Editing a nanobody against 2-iminobutanoate/2-iminopropanoate deaminase

The surface this nanobody covered on 2-iminobutanoate/2-iminopropanoate deaminase was mostly loop: one stretch near the N-terminus and another further along the chain, with a helix and a bit of strand alongside. All structures and outcomes here came from computational prediction, and none was measured.

Target sequence: MSPKRIISTPLAPQPIGPYSQAVQVGNTVYLSGQIGMNVRTNEMVTGPIRDEAQQAFTNMKAVVEASGAKMSDVVKVNIFIRNFNDFPAINDVMKEFFQSPFPARSTVGVAELPKNARVEIESIVVIE

Starting nanobody: EVQLVESGGGLVQAGGSLRLFCAASGFTFGDTIEAWLRQAPGKRREWVALISDVGVINYAKSVKDRFTISRDNAKNTVSLQMNSLKPEDTAIYFCAKYLLLKYGPEVSWGQGTQVTVSS

A model of the two together, with the target as the first chain:
């Protein structure tokens, strides 16, 4: 059985339940979903969806980097949104965090997210 | 650039206590997180305690209830009180100051201070 490495950074919200920010097995890192929680205050970012999404991606980037990877090592992103009217704004924010070649992506509408979030993102990283 | 200098490390017997200090050379305005991290021989650097500019504090599970982080704004220092020390706490301890910016943090690191806990 390959050993697990638990990834933890002060630059992303600390877990409030039975999960880790990310877990690495071999060269693959599995990240927990991130919502737009401000790491310095432990509060959700309010206001335009763009600001909430930017915080969510910033939190994800912090965990990616804590694993020793770069954003270009992200191979899959899953985006969960409460309202597809927000998709264009969330997509524009994602373009600020990734460059071609882009990761694989799924976007799914959901009824609810933790902390009444409007967006949650999770990702998988492969470190070569 | 803000310079960070750690002090207070040394050799201590298991069950003992040490207090580490991190002095900053300048003041940083903005959204910040100050943290203590440690690196044991053959291990990756891991964070152990953090305090944000608005007073949010978190600890790694392995040190919770034994370590206490605090900040003295007048002296521009962050300290780490380490009680009930175990041989597993042996590491080089680093302080770090993160300035949180829109596209990523800027980070300043100290050079580290050795803590050795004998059994």
């Amino acid at each position: 059985m390959s050993p697990k490495r638990i990834i933890s950074t002060p630059l992303a919200p600390q877990p409030i339940g039975p999960y880790s920010q990310a877990v690495q097995v071999g060269n693959t890192v599995y990240l927990s979903g991130q919502i737009g929680m401000n790491v310095r205050t432990n509060e959700m970012v309010t206001g335009p969806i763009r600001d909430e999404a930017q915080q969510a991606f910033t939190n994800m980037k912090a965990v990616v980097e804590a694993s020793g990877a770069k954003m270009s090592d992200v191979v899959k992103v899953n985006i969960f949104i409460r309202n597809f009217n927000d998709f264009p704004a969330i997509n524009d924010v994602m373009k600020e965090f990734f460059q071609s070649p882009f990761p694989a992506r799924s976007t799914v509408g959901v009824a609810e997210l933790p902390k009444n979030a409007r967006v949650e993102i999770e990702s998988i990283v492969v470190i070569e | 650039e803000v310079q960070l200098v750690e002090s207070g490390g040394g050799l201590v017997q298991a069950g003992g206590s040490l207090r580490l200090f991190c002095a900053a050379s300048g003041f940083t305005f903005g959204d910040t997180i100050e943290a203590w991290l440690r690196q044991a021989p053959g291990k990756r650097r891991e964070w152990v305690a953090l305090i944000s500019d608005v007073g949010v504090i978190n600890y790694a599970k392995s040190v919770k209830d034994r370590f206490t982080i605090s900040r003295d704004n007048a002296k521009n220092t962050v300290s780490l009180q380490m009680n009930s020390l175990k041989p597993e706490d042996t590491a080089i301890y680093f302080c770090a100051k993160y300035l949180l910016l829109k596209y990523g943090p800027e980070v300043s690191w100290g050079q580290g201070t050795q803590v050795t806990v004998s059994s």

Numbering runs sequentially along each chain, without an antibody scheme. In the starting model, binder residues D31, S52, D53, V54, V56 and L100 gathered around target R40, while binder I33 lay against target V39. Binder W47, L50, N58, Y98 and P105 covered the target loop running from S8 to Q14. From CDR3, K102 and Y103 reached Q54 and K61 on a target helix. Every edit below was made in the binder, and each mutant was compared with the parent, meaning the best design up to that point.

1. S52→R + D53→N + K102→N severely impaired predicted binding. In the parent's CDR2, S52 hydrogen-bonded to the backbone of target R40 and D53 formed a salt bridge with its side chain, while K102 in CDR3 rested against target Q54. The mutant could not be placed reliably on the target. Removing an acid and adding an arginine beside a target arginine was a plausible cause, although the three edits were not separated. The parent was kept.

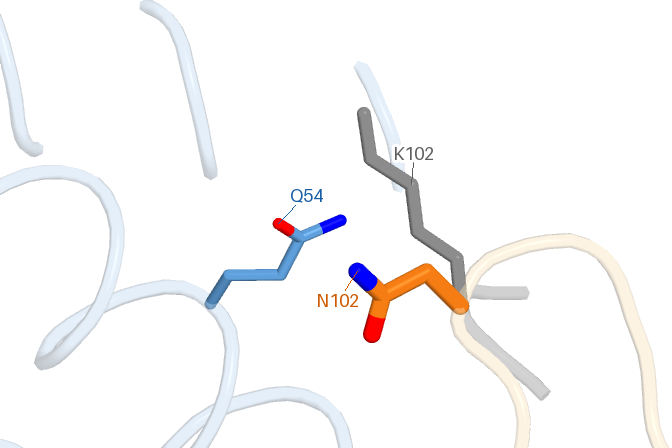
K102→N near target Q54, with the mutant overlaid on the parent's pose, the old side chain in gray, the new one in orange and the target in blue. The close-ups each come from a single predicted structure, whose polar contacts are dashed; the text goes by what most predictions agree on, which may be fewer bonds.

2. The binder carrying G104→D roughly matched the parent in predicted binding. This CDR3 glycine had made no consistent contact. The aspartate formed a salt bridge with target K61 but also sat near target E65, one helical turn away, so attraction and repulsion may have cancelled. The edit was not adopted.

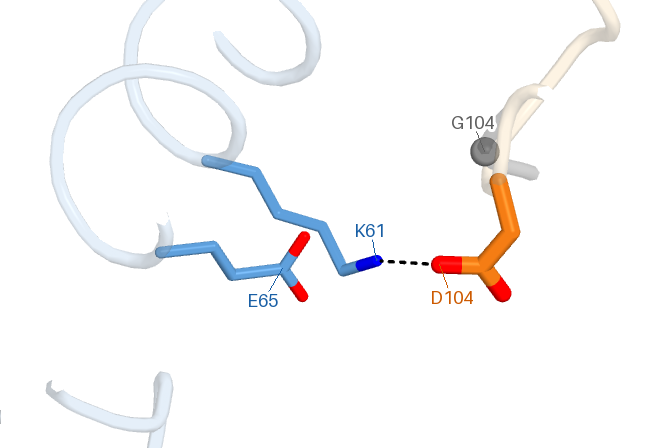
G104→D with target K61 and E65.

3. When S52→T + E106→T was applied, predicted binding went up. Like the serine, binder T52 lay against target R40 and hydrogen-bonded to its backbone, and binder position 106 had no lasting contact before or after. The contacts therefore did not explain the gain. Threonine's extra methyl may have steadied CDR2, or losing a charge from CDR3 may have helped. This mutant became the parent.

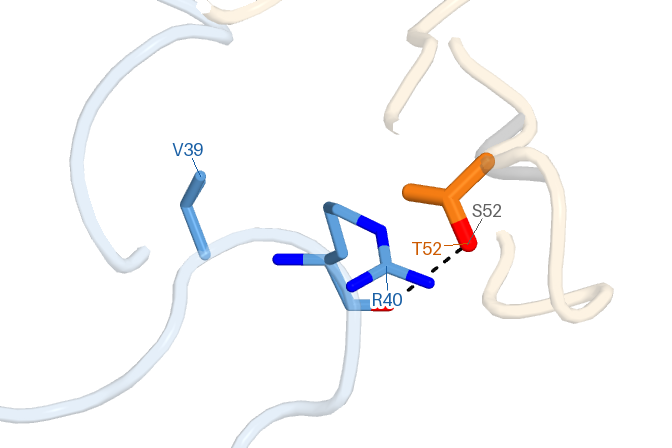
S52→T with target V39 and R40.

4. Y98→Q + Y103→E sharply weakened modelled binding and was discarded. Binder Y98 had covered target P10 and L11, and binder Y103 had made a backbone hydrogen bond with target K61. No dependable pose emerged afterwards. An aromatic ring offers proline and leucine a broad nonpolar face that glutamine lacks, which made Y98→Q a reasonable suspect, though the new glutamate could also have contributed.

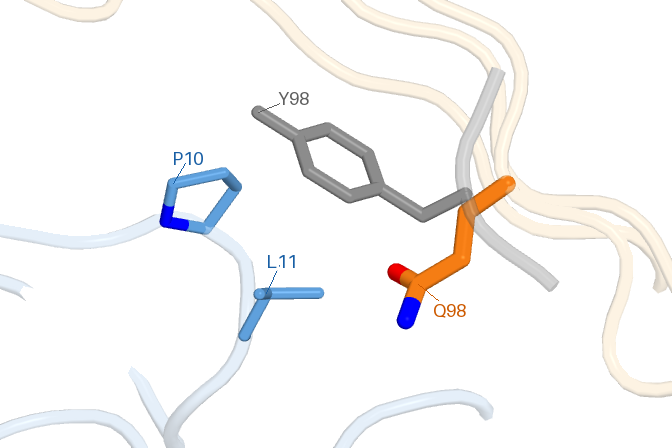
Y98→Q with target P10 and L11, overlaid on the parent's pose.

5. The mutant with L50→H + T52→S underperformed the parent in predicted binding. Binder H50 kept the leucine's contact with target P10 and also reached target Q14, and binder S52 still bonded to the backbone of target R40. However, framework W47 lost its hydrogen bond to target S8. The more polar histidine may have disturbed that patch, and undoing the threonine may have cost something too. Neither edit was kept.

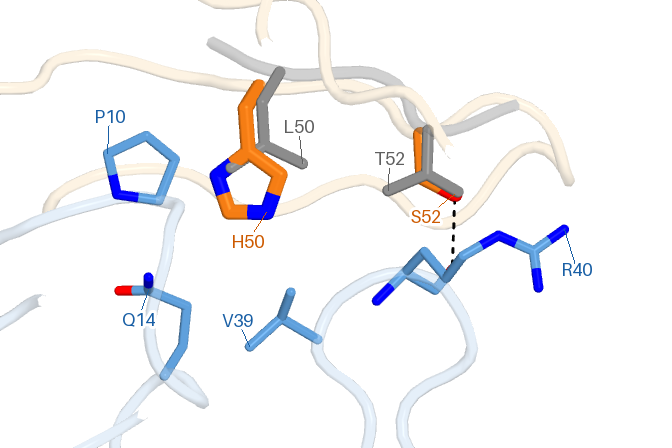
L50→H + T52→S with target P10, Q14, V39 and R40.

6. With T52→L + V54→Y applied, computed binding fell steeply. Binder T52 had supplied a hydrogen bond to the backbone of target R40, and binder V54 had fitted against target R40 and T41. The mutant had no trustworthy pose to inspect. Leucine has no hydroxyl and both replacements are larger, so a lost bond and crowding against the target loop were both possible. The parent stayed.

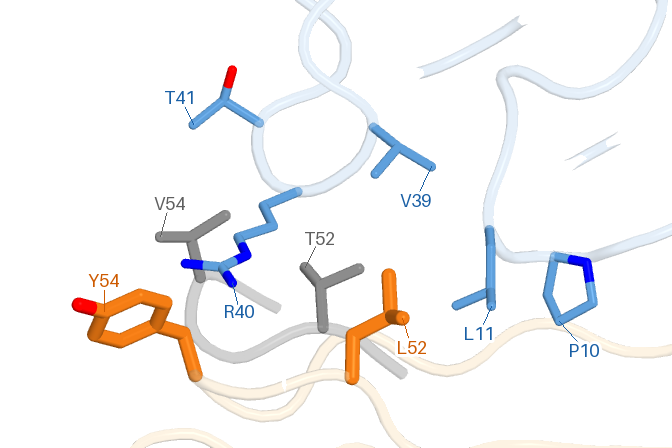
T52→L + V54→Y with target P10, L11, V39, R40 and T41.

7. D31→E + V54→A + L100→I hardly moved predicted binding. Binder E31 preserved the salt bridge to target R40. Binder A54 still touched target T41 but no longer R40, and binder I100 left R40 and only grazed target L11. This suggested that some packing around the arginine was dispensable, unless the edits offset one another. They were not carried forward.

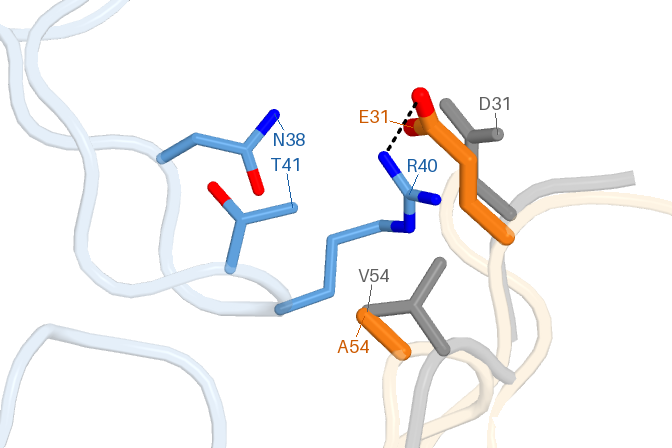
V54→A + D31→E with target N38, R40 and T41.

8. The binder bearing I33→M + Y98→Q fell far short of the parent in predicted binding and was dropped. Binder I33 had leaned on target V39, and binder Y98 on target P10 and L11, but the mutant's placement was uncertain. Y98→Q had now appeared in two large losses with different partners, which strengthened the case for the ring without clearing the longer, more flexible methionine.

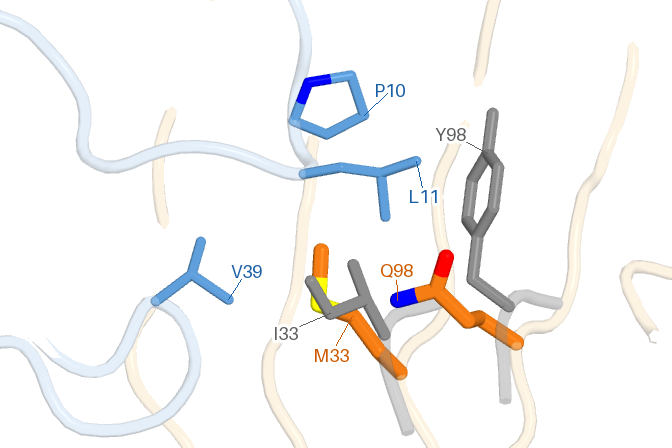
I33→M + Y98→Q with target P10, L11 and V39, overlaid on the parent's pose.

9. When V54→T + Y103→N went in, predicted binding rose. Threonine is nearly the shape of valine, and binder T54 retained the packing against target R40 and T41 while adding a hydrogen bond to the R40 backbone. Loops often leave backbone groups free for such a hydroxyl. Binder N103 lost the tyrosine's backbone bond with target K61 and made no regular contact. T54 thus looked the likelier contributor, though it was not tested alone. Both edits entered the parent.

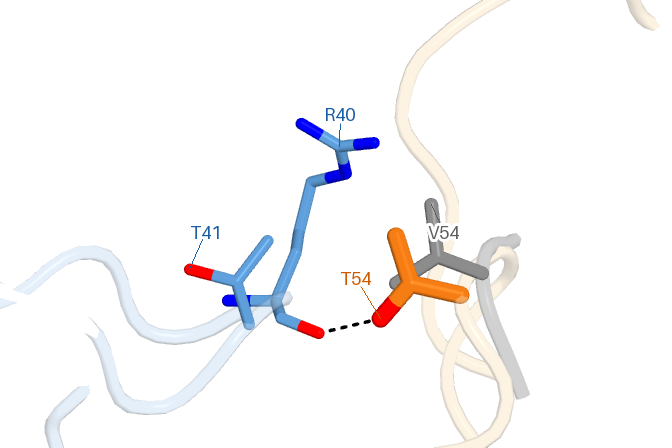
V54→T with target R40 and T41.

10. G104→D, made on this newer parent, impaired predicted binding. Where glycine had no stable contact, the aspartate again formed a salt bridge with target K61, so the contacts did not account for the loss. Giving up glycine's backbone freedom, or stripping water from the charges, may have cost more than the pair returned in this version of CDR3. The parent was unchanged.

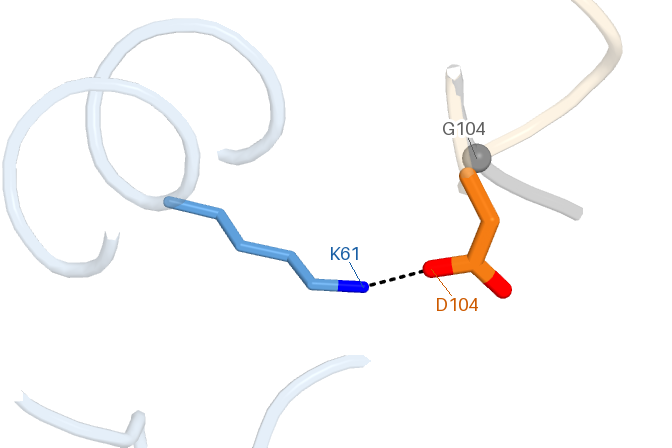
G104→D with target K61.

11. The mutant carrying D31→K + N58→S came out about level with the parent in modelled binding. Binder K31 still lay against target R40, but the salt bridge had become a pairing of like charges. Binder S58 kept the asparagine's contact with target Q14, which binder L50 now touched as well. The charge at position 31 seemed to matter little, unless the changes around Q14 compensated. The edits were set aside.

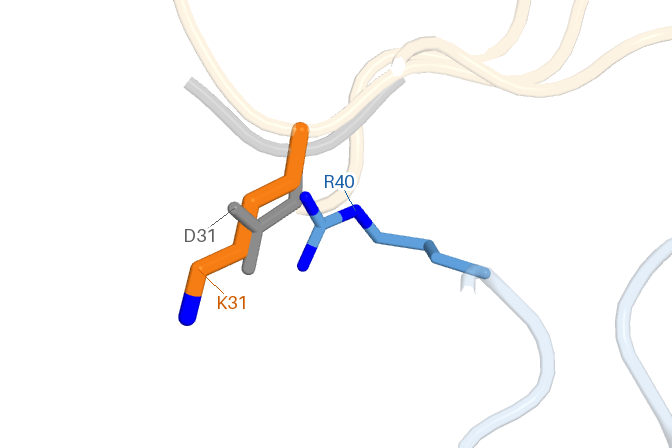
D31→K with target R40.

12. Once V56→A was applied, predicted binding dropped a long way. The CDR2 valine had touched both target R40 and T41, whereas alanine reached only T41, and binder D53 also stopped packing against R40. As a lone edit, this tied the loss to position 56. The branched side chain probably filled space against the target loop and helped seat its neighbors. Valine was retained.

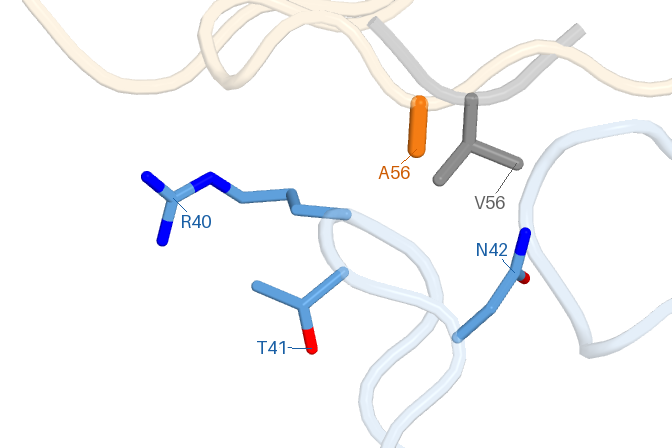
V56→A with target R40, T41 and N42.

13. L99→K + G104→D + P105→A improved predicted binding. Binder position 99 had no persistent contact either way, and binder A105 kept the proline's contact with target L11. Binder D104 sat near target E65, this time without the salt bridge. The gains appeared elsewhere: binder I33 reached target L11, and binder N103 made a hydrogen bond to target Q54 and a backbone hydrogen bond with target K61. Replacing the rigid proline may have let CDR3 settle differently, but no edit could be credited individually. All three passed into the parent.

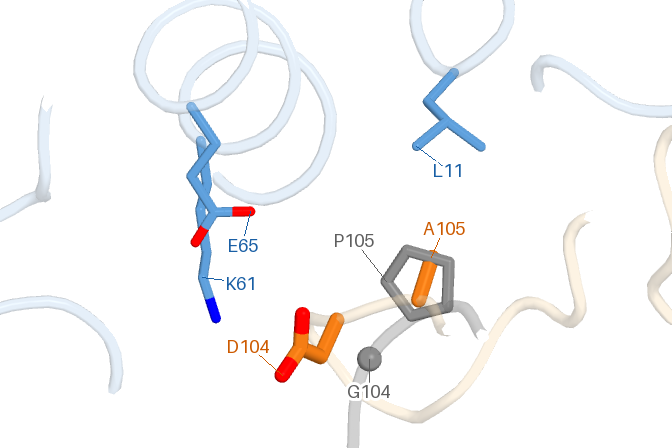
P105→A + G104→D with target L11, K61 and E65.

14. The binder with I33→P + L50→N + D104→S trailed the parent by a wide margin in computed binding, and no convincing pose was found. Binder I33 had spanned target P10, L11 and V39, binder L50 had touched P10, and binder D104 had been near target E65. Proline can distort a backbone and asparagine is a poor partner for a nonpolar patch, so those edits probably outweighed any relief of charge repulsion. None was kept.

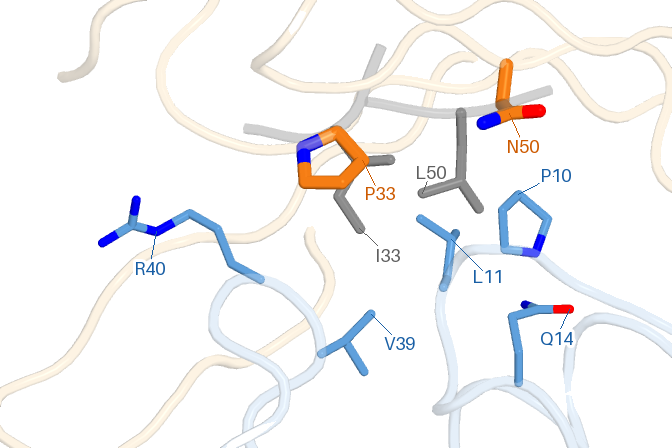
I33→P + L50→N with target P10, L11, Q14, V39 and R40.

15. When L101→I was applied, predicted binding went up. Neither side chain made sustained contact with the target. Nearby, however, binder N103 gained packing against target Q54 and a hydrogen bond to target E96, while binder K102 came close to the like-charged target R50. Isoleucine branches nearer the backbone than leucine and may have shifted CDR3 into a better-fitting shape. The edit was kept.

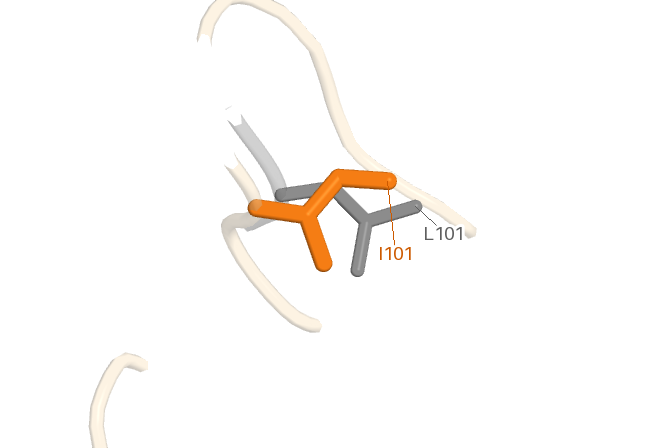
L101→I, with no target residue near enough to be drawn.

Mutant 15 was the best design overall, with a confidently modelled interface and far better predicted binding than the start. It carried S52→T + V54→T + L99→K + L101→I + Y103→N + G104→D + P105→A + E106→T.

Final nanobody: EVQLVESGGGLVQAGGSLRLFCAASGFTFGDTIEAWLRQAPGKRREWVALITDTGVINYAKSVKDRFTISRDNAKNTVSLQMNSLKPEDTAIYFCAKYKLIKNDATVSWGQGTQVTVSS

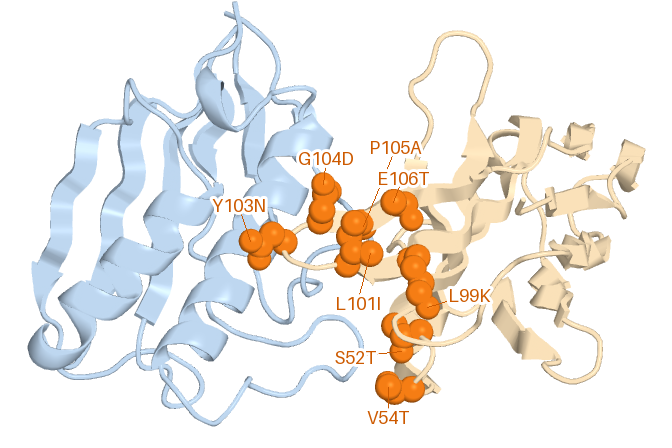
The whole final complex, with the target in pale blue, the binder in pale orange and the side chains that differ from the start as orange spheres.

At target R40 and T41, the predictions favored a compact CDR2: small hydroxyl-bearing threonines at binder positions 52 and 54 to bond with the loop backbone, D53 to pair with the arginine, and valine rather than alanine at 56. Binder D31 also paired with R40, but its charge appeared more negotiable.

Over target P10 and L11, they favored nonpolar and aromatic side chains, namely binder I33, L50 and Y98, although the evidence came from combined edits. Framework W47 also covered this loop and was never varied. Along the target helices, the preferred CDR3 put a polar N103 against target Q54, K61, E96 and F97, contacts that emerged as its neighbors were edited.

The predictions argued against shrinking binder V56, and against combinations that put bulky residues at binder positions 52 and 54 or polar ones at 50 and 98. They also gave no reason to trust a new salt bridge by itself: G104→D was neutral in one parent, harmful in another, and part of a predicted gain only when other CDR3 residues changed with it.